# Shaping a minibinder for ribosomal protein uL13

Target, large ribosomal subunit protein uL13 from the Patescibacteria group: MANSMKNVTIDATGRTLGRIASEAAYILMGKNEPDYQPNIAGKTIVTITNASKIKVTEKKLTQKMYERYSGYPGGLKFLSLKEVVARKGFSEALRLAVYGMLPANKLRPLRMKRLKISE

Starting binder, 79 residues: QPKIYGQDGLGFIAMDEDDDELKLYVRVPENDEERAEMYRIFRERKSDDYTDEEIDEMFEEEERMMYEIDDIYEEVKNQ

Backbone model:
Amino acid sequence: MANSMKNVTIDATGRTLGRIASEAAYILMGKNEPDYQPNIAGKTIVTITNASKIKVTEKKLTQKMYERYSGYPGGLKFLSLKEVVARKGFSEALRLAVYGMLPANKLRPLRMKRLKISE
Amino acid sequence: QPKIYGQDGLGFIAMDEDDDELKLYVRVPENDEERAEMYRIFRERKSDDYTDEEIDEMFEEEERMMYEIDDIYEEVKNQ
Repeated sequence: MANSMKNVTIDATGRTLGRIASEAAYILMGKNEPDYQPNIAGKTIVTITNASKIKVTEKKLTQKMYERYSGYPGGLKFLSLKEVVARKGFSEALRLAVYGMLPANKLRPLRMKRLKISE
Repeated sequence: QPKIYGQDGLGFIAMDEDDDELKLYVRVPENDEERAEMYRIFRERKSDDYTDEEIDEMFEEEERMMYEIDDIYEEVKNQ
């Protein structure tokens, strides 16, 4: 049975970067569909619009950085996505956030190809 | 309670419930011995589900992204 391409648009206006990225990742994986299968890349194109209108908070970052031991050697470096926005812009920050929220498997590059971001 | 993504890869993202502190974590090897150990662990965790060739491709993709993020890190910290 042939599936048609689906298009989902996420308006980023007034929303936080993390919640937009997690919604996009969820849709790219196909979890919003009843026929979801984890081994299928999916066919939904996710377009994020108004990326430059993302809600940016000035809340103090006083909580201890949450770090989980994963069993790999070597130290961890970290970047806040606010820092990425300042240096590389909203679109790249969203792309990296979505990338990091997708499972680390062979489907991730294919899923990322269906992500479109406009500012 | 923070959500953590990407624990099956070399890097991960942590997000608290308020989205106040969303951070990318990146891990790059400092030397060949460290890289080999990272690869050994990655392969061990993936071996039941993927072929050797698929694991190699996935590790290379993870490594490429970790260096891309590390480049951003260096730009931010060396301004």

The site centers on a target strand, Gly75 to Ser80, which pairs with the binder's third strand. Around it lie a target loop carrying Tyr72 and Pro73, a nonpolar patch including Leu96, Tyr99 and Met101, and basic residues such as Arg87, Lys106 and Arg108.

All structures and binding outcomes here are computed, and none has been measured. Substitutions are always in the binder, and each mutant is built from and compared with the working design, the best so far.

## The second helix and the loop before the third strand

What follows from valine in place of Glu62, arginine in place of Met65 and isoleucine in place of Lys77?

Prediction: The calculation strongly disfavors this mutant. In the starting binder, these second-helix residues form salt bridges with target Arg108 (Glu62) and Glu83 (Lys77) and rest on target Tyr99 (Met65). Removing the paired charges may contribute, but the mutant has no reliable pose to inspect.

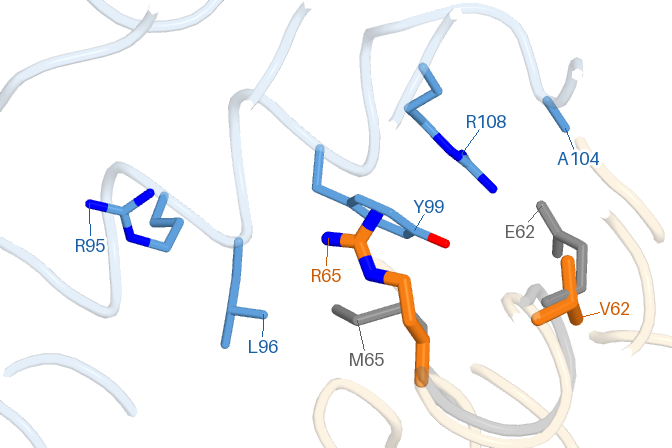
Arg65 and Val62, overlaid on the earlier pose near target Tyr99 and Arg108, with old side chains gray, new ones orange and target residues blue. These views use one predicted model apiece and draw its polar contacts as dashes; the discussion ignores those that don't recur across predictions.

How does the binder fare with isoleucine in place of Gly11, glycine in place of Asp19 and isoleucine in place of Asp20?

Prediction: It is predicted to bind better and becomes the working design. The old residues made little or no contact. Now the loop's Gly19 hydrogen-bonds through its backbone to target Thr16 and Gly18, Ile20 lies against target Thr57, and Ile11, in the second strand, grazes target Tyr99. Glycine's flexibility may let the loop settle, though no substitution is tested alone.

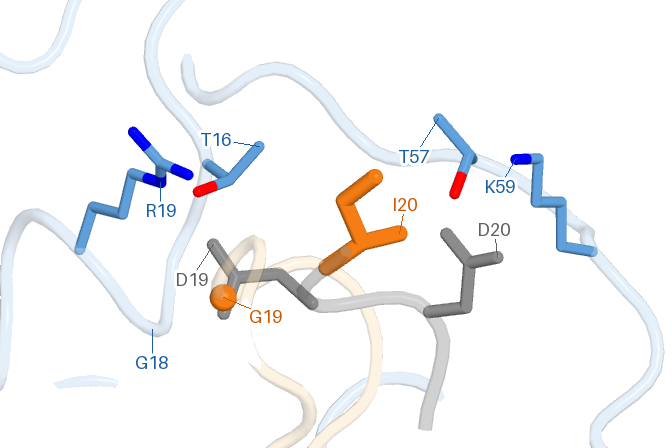
Ile20 and Gly19 with target Thr16, Gly18 and Thr57.

## Around the target's Tyr72 loop

What about methionine in place of Ile4, isoleucine in place of Met38 and phenylalanine in place of Lys46?

Prediction: The predicted effect is strongly negative, and no dependable pose emerges. Ile4, in the first strand, had touched target Tyr69. In the first helix, Met38 had covered target Tyr72 and Pro73, while Lys46 hydrogen-bonded to the backbone of target Ala104, a bond that phenylalanine's side chain cannot make.

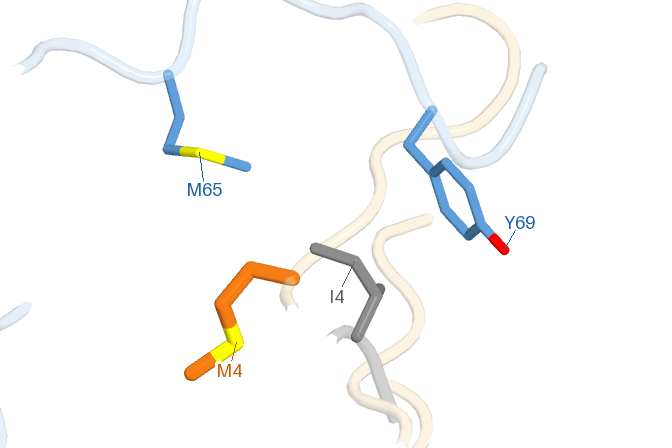
Met4, overlaid on the earlier pose near target Met65 and Tyr69.

How does a mutant with glutamine in place of Leu10, lysine in place of Glu34 and methionine in place of Phe42 compare?

Prediction: It is a far poorer predicted binder, with an uncertain placement. In the working design, Leu10 and Phe42 both press on target Tyr72, while Glu34 only skims target Pro73 and Gly74. A less hydrophobic, less rigid setting for the tyrosine is one possible cause.

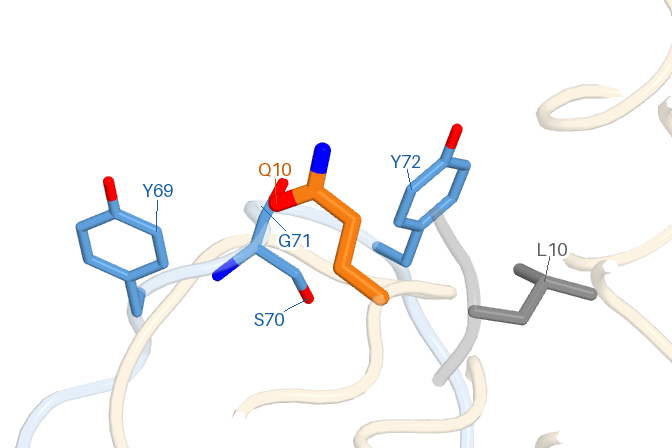
Gln10, overlaid on the earlier pose near target Tyr72.

What is the effect of aspartate in place of Glu17, glutamate in place of Val26 and tyrosine in place of Glu54?

Prediction: These substitutions are expected to reduce affinity sharply. Glu17 hardly met target Arg19, but Val26 paired with and leaned on target Lys77, and Glu54 formed a salt bridge with target Lys106. Glutamate suits a strand less well than valine, and tyrosine lacks the charge, though without a trustworthy pose these remain conjectures.

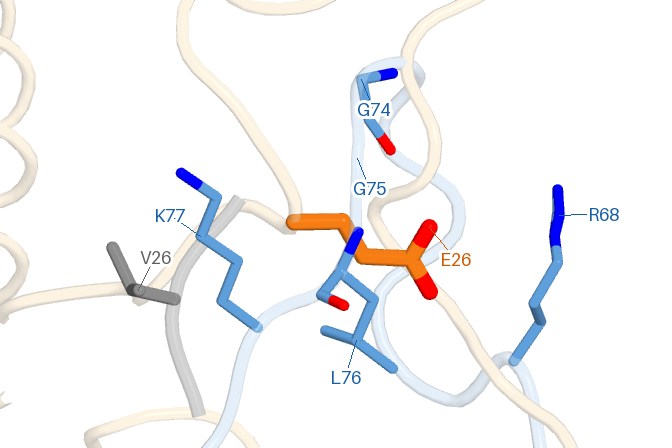
Glu26, overlaid on the earlier pose near target Leu76 and Lys77.

What happens with aspartate in place of Gln7, lysine in place of Arg45 and aspartate in place of Glu54?

Prediction: The mutant is predicted to bind much worse and cannot be placed with confidence. Gln7 had hydrogen-bonded to target Tyr69, and Arg45 to the backbone of target Ser70 while lying on target Tyr72. Lysine lacks arginine's flat guanidinium group, and Asp54 has less reach toward target Lys106, so keeping a charge may not be enough.

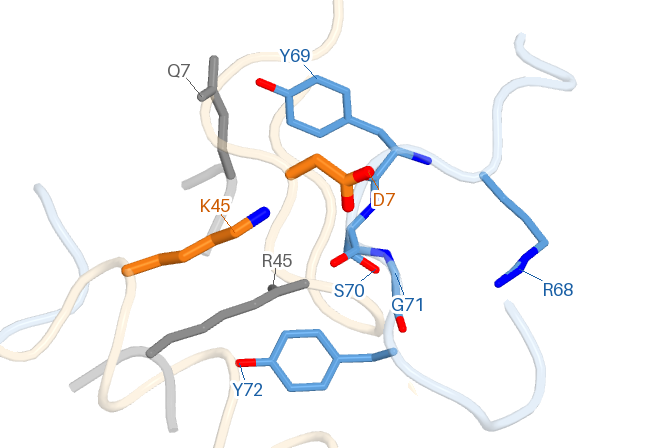
Lys45 and Asp7, overlaid on the earlier pose near target Tyr69, Ser70 and Tyr72.

## The sheet and its flanking helices

How do leucine in place of Phe12, asparagine in place of Ile69 and tyrosine in place of Lys77 perform?

Prediction: They are heavily disfavored by the calculation, which finds no convincing pose. Phe12 had sat against target Ser70 and Leu76, Ile69 had brushed target Leu79 and Leu96, and the binder's Lys77 had paired with target Glu83. Reduced nonpolar bulk or the lost charge could be responsible.

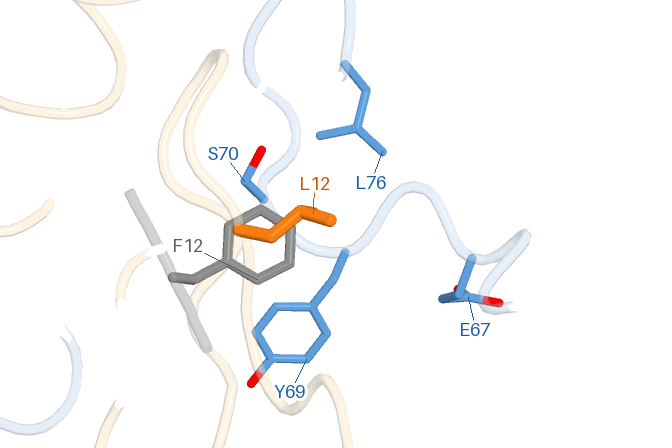
Leu12, overlaid on the earlier pose near target Ser70 and Leu76.

What comes of aspartate in place of Glu21, asparagine in place of Arg27 and aspartate in place of Glu62?

Prediction: Predicted binding is essentially unchanged, and the working design stays. Asp21 retains target Leu61 and adds Lys59. Asn27 keeps arginine's hydrogen bond to target Ser70 but loses target Gly74 and Leu76. Asp62 preserves the salt bridge to target Arg108 and gains a hydrogen bond to target Tyr99. Gains and losses may cancel.

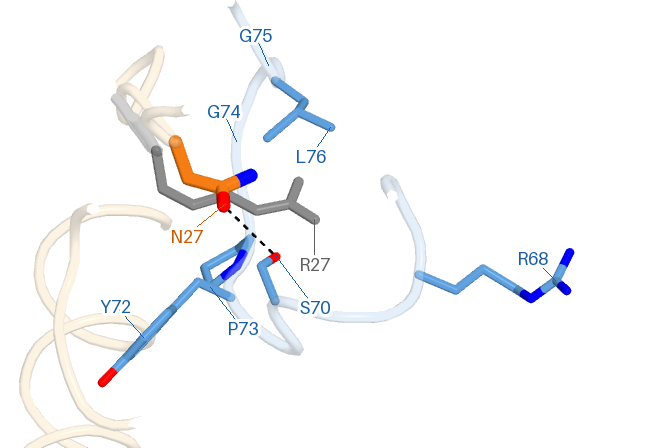
Asn27 with target Ser70, Tyr72, Gly74 and Leu76.

What does isoleucine in place of Leu22 do?

Prediction: The calculation shows no clear preference, so leucine is kept. Both third-strand residues nestle against target Gly18 and Leu81 and pair with the latter's backbone. Isoleucine adds target Leu17, while the binder's Ile13 loses target Met101. The position seems to accept either aliphatic shape.

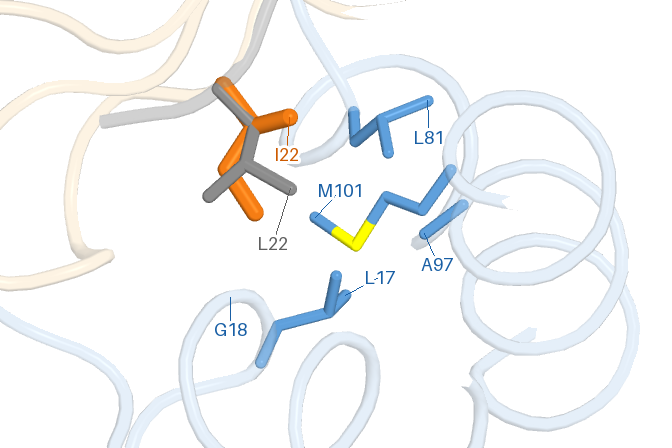
Ile22 with target Leu17, Gly18 and Leu81.

And valine in place of Asp18, isoleucine in place of Val26 and arginine in place of Glu34?

Prediction: This is a poorer predicted binder. Val18 keeps the backbone bond to target Arg19, Ile26 keeps the pairing with target Lys77, and Arg34 gives up only a faint touch on target Pro73 and Gly74. The contacts explain little, although removing acids beside a basic target might matter.

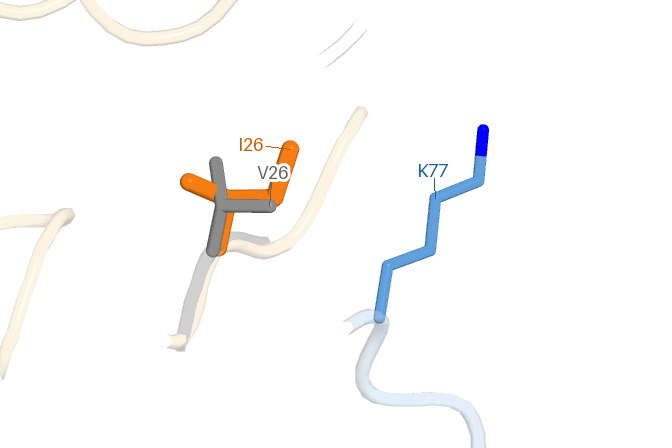
Ile26 beside target Lys77.

What results from phenylalanine in place of Leu22, isoleucine in place of Phe42 and asparagine in place of Glu75?

Prediction: Expected affinity falls steeply, and the pose is unresolved. A ring could crowd Leu22's spot beside target Gly18 and Leu81. Isoleucine also removes an aromatic partner of target Tyr72, and asparagine cannot replace Glu75's salt bridges to target Arg87 and Lys88.

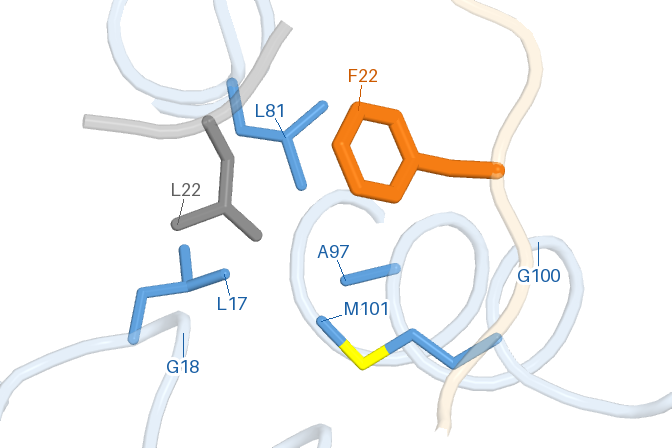
Phe22, overlaid on the earlier pose near target Leu17, Gly18 and Leu81.

How does the binder respond to leucine in place of Asp8, asparagine in place of Lys46 and isoleucine in place of Glu62?

Prediction: The predicted effect is large and negative. Position 8, in a loop, trades a backbone bond to target Tyr72 for contact with target Ala104. Asn46 loses the hydrogen bond to that alanine, and Ile62 loses the salt bridge to target Arg108. The new nonpolar contact apparently cannot offset these losses.

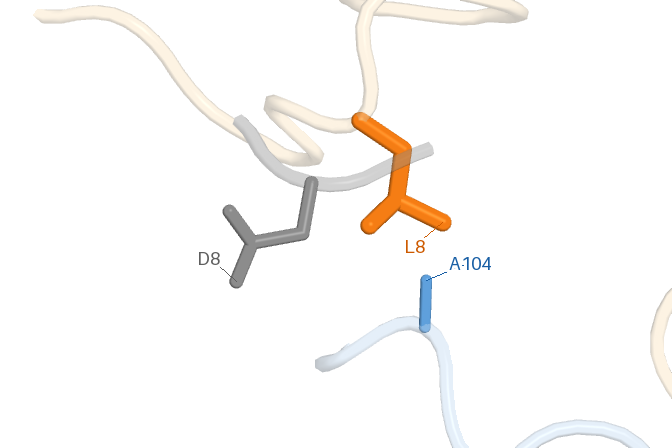
Leu8 beside target Ala104.

## Aromatic contacts and the third strand

What is the outcome of tyrosine in place of Phe42?

Prediction: This substitution is expected to enhance affinity and enters the working design. Either ring lies against target Tyr72, and no hydrogen bond from the new hydroxyl to the target appears. The binder's Arg27 now meets target Pro73 and Gly74, and Ile69 meets target Leu96, suggesting a snugger overall fit.

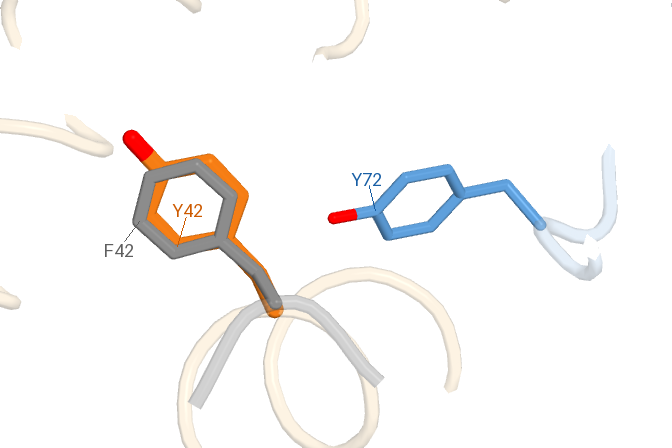
Tyr42 beside target Tyr72.

What about phenylalanine in place of Tyr42, glycine in place of Arg45 and threonine in place of Tyr73?

Prediction: The mutant is predicted to bind worse. Phe42 still meets target Tyr72 but undoes the previous substitution. Gly45 gives up arginine's contacts with target Ser70 and Tyr72. Thr73, in the second helix, scarcely reaches target Lys77, Phe78 and Leu79, which tyrosine covered, so lost bulk plausibly contributes.

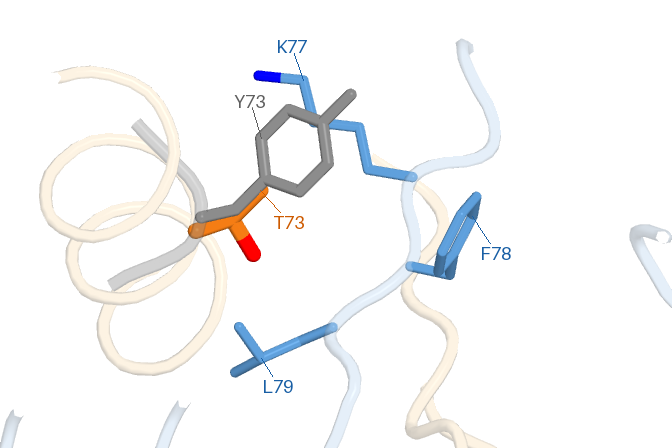
Thr73 with target Lys77, Phe78 and Leu79.

How do glutamate in place of Asp18, methionine in place of Tyr25 and glutamine in place of Glu61 fare?

Prediction: The calculation disfavors them. Glu18 shifts its salt bridge from target Arg19 to Lys59. Met25 keeps target Tyr66 and Phe78 but loses Leu76. Gln61 drops the hydrogen bond to target Tyr99 and only grazes that ring and target Pro109. Either loss could matter.

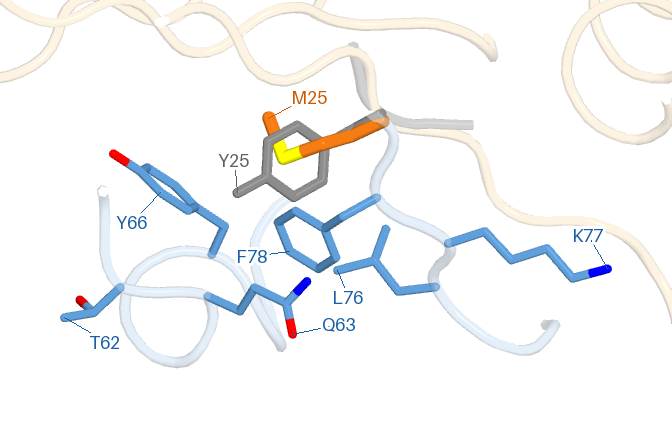
Met25 with target Tyr66, Leu76 and Phe78.

What does threonine in place of Leu24 do?

Prediction: It yields a much poorer predicted binder. Leucine pairs with the backbone of target Leu79 and rests its side chain on target Leu96. Threonine pairs instead with target Met65 and Glu67, and the binder's Leu22 loses target Leu81. A smaller, more polar side chain apparently cannot hold the third strand in position.

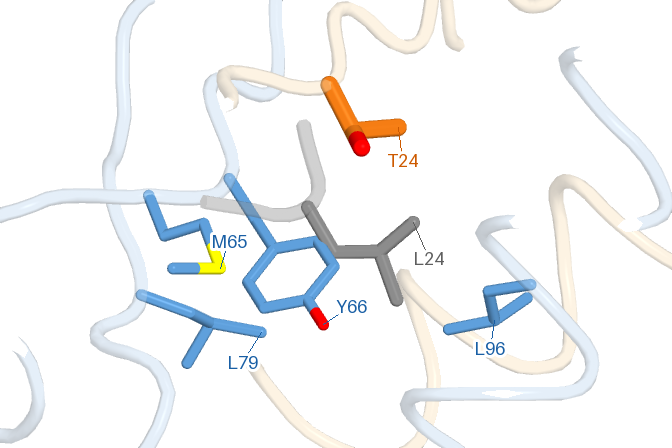
Thr24 with target Met65, Tyr66, Leu79 and Leu96.

What follows from glutamate in place of Asp8, tyrosine in place of Leu22 and phenylalanine in place of Tyr73?

Prediction: The mutant is predicted to bind far worse. Glu8, like aspartate, makes little contact, and Phe73 retains tyrosine's partners while adding target Glu67 and Arg68. Tyr22 loses the pairing with target Leu81, instead meeting target Leu17, Met65 and Ala93. Its bulk may displace the strand, though this substitution is not isolated.

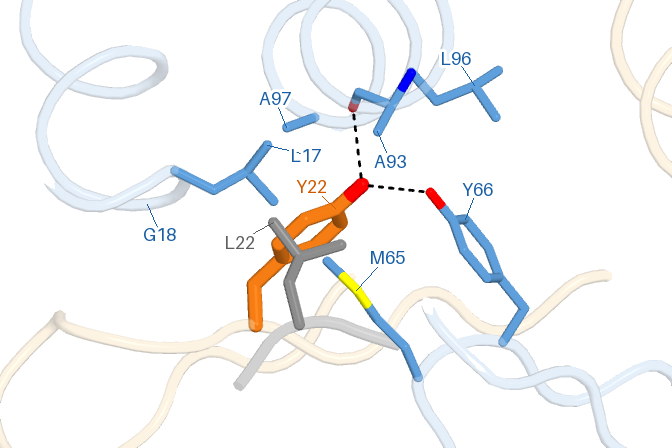
Tyr22 with target Leu17, Met65 and Ala93.

What is the effect of leucine in place of Ile13, glutamine in place of Glu34 and isoleucine in place of Val76?

Prediction: The calculation favors this mutant, and all three substitutions are kept. Leu13, in the second strand, stays against target Gly100 and Met101. Gln34 sits more firmly on target Pro73, perhaps because a neutral side chain suits that nonpolar ring. Ile76 keeps target Glu83 and Arg87 but loses Leu79. These modest shifts do not reveal which substitution helps.

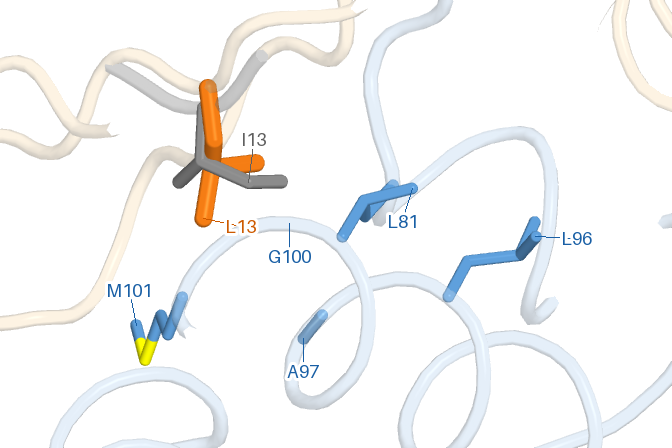
Leu13 with target Leu96, Gly100 and Met101.

## What the target asks of a binder

The best design carries Ile11, Leu13, Gly19, Ile20, Gln34, Tyr42 and Ile76. It is predicted to bind far better than the starting binder, with a confidently modelled interface.

Final binder: QPKIYGQDGLIFLAMDEDGIELKLYVRVPENDEQRAEMYRIYRERKSDDYTDEEIDEMFEEEERMMYEIDDIYEEIKNQ

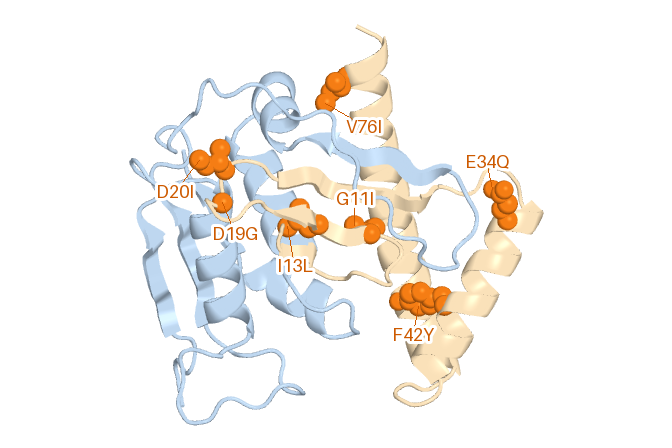
The final complex, with the target pale blue, the binder pale orange and side chains that differ from the start as orange spheres.

The predictions favor a binder strand whose residues 22, 24 and 26 pair with target Leu81, Leu79 and Lys77. Position 22 takes leucine or isoleucine, and position 24 strongly prefers leucine to threonine. Around target Tyr72, tyrosine beats phenylalanine at binder position 42, alongside Leu10, Met38 and Arg45.

Evidence from combined substitutions is less specific. It favors glycine at binder position 19, large aromatics at 25 and 73, Lys46 facing target Ala104, and acids at 54, 61, 62 and 75 facing target Lys106, Tyr99, Arg108 and Arg87, respectively. The calculations argue against rings at position 22, smaller side chains over the target's nonpolar surfaces, and uncharged replacements for the binder's salt-bridging residues.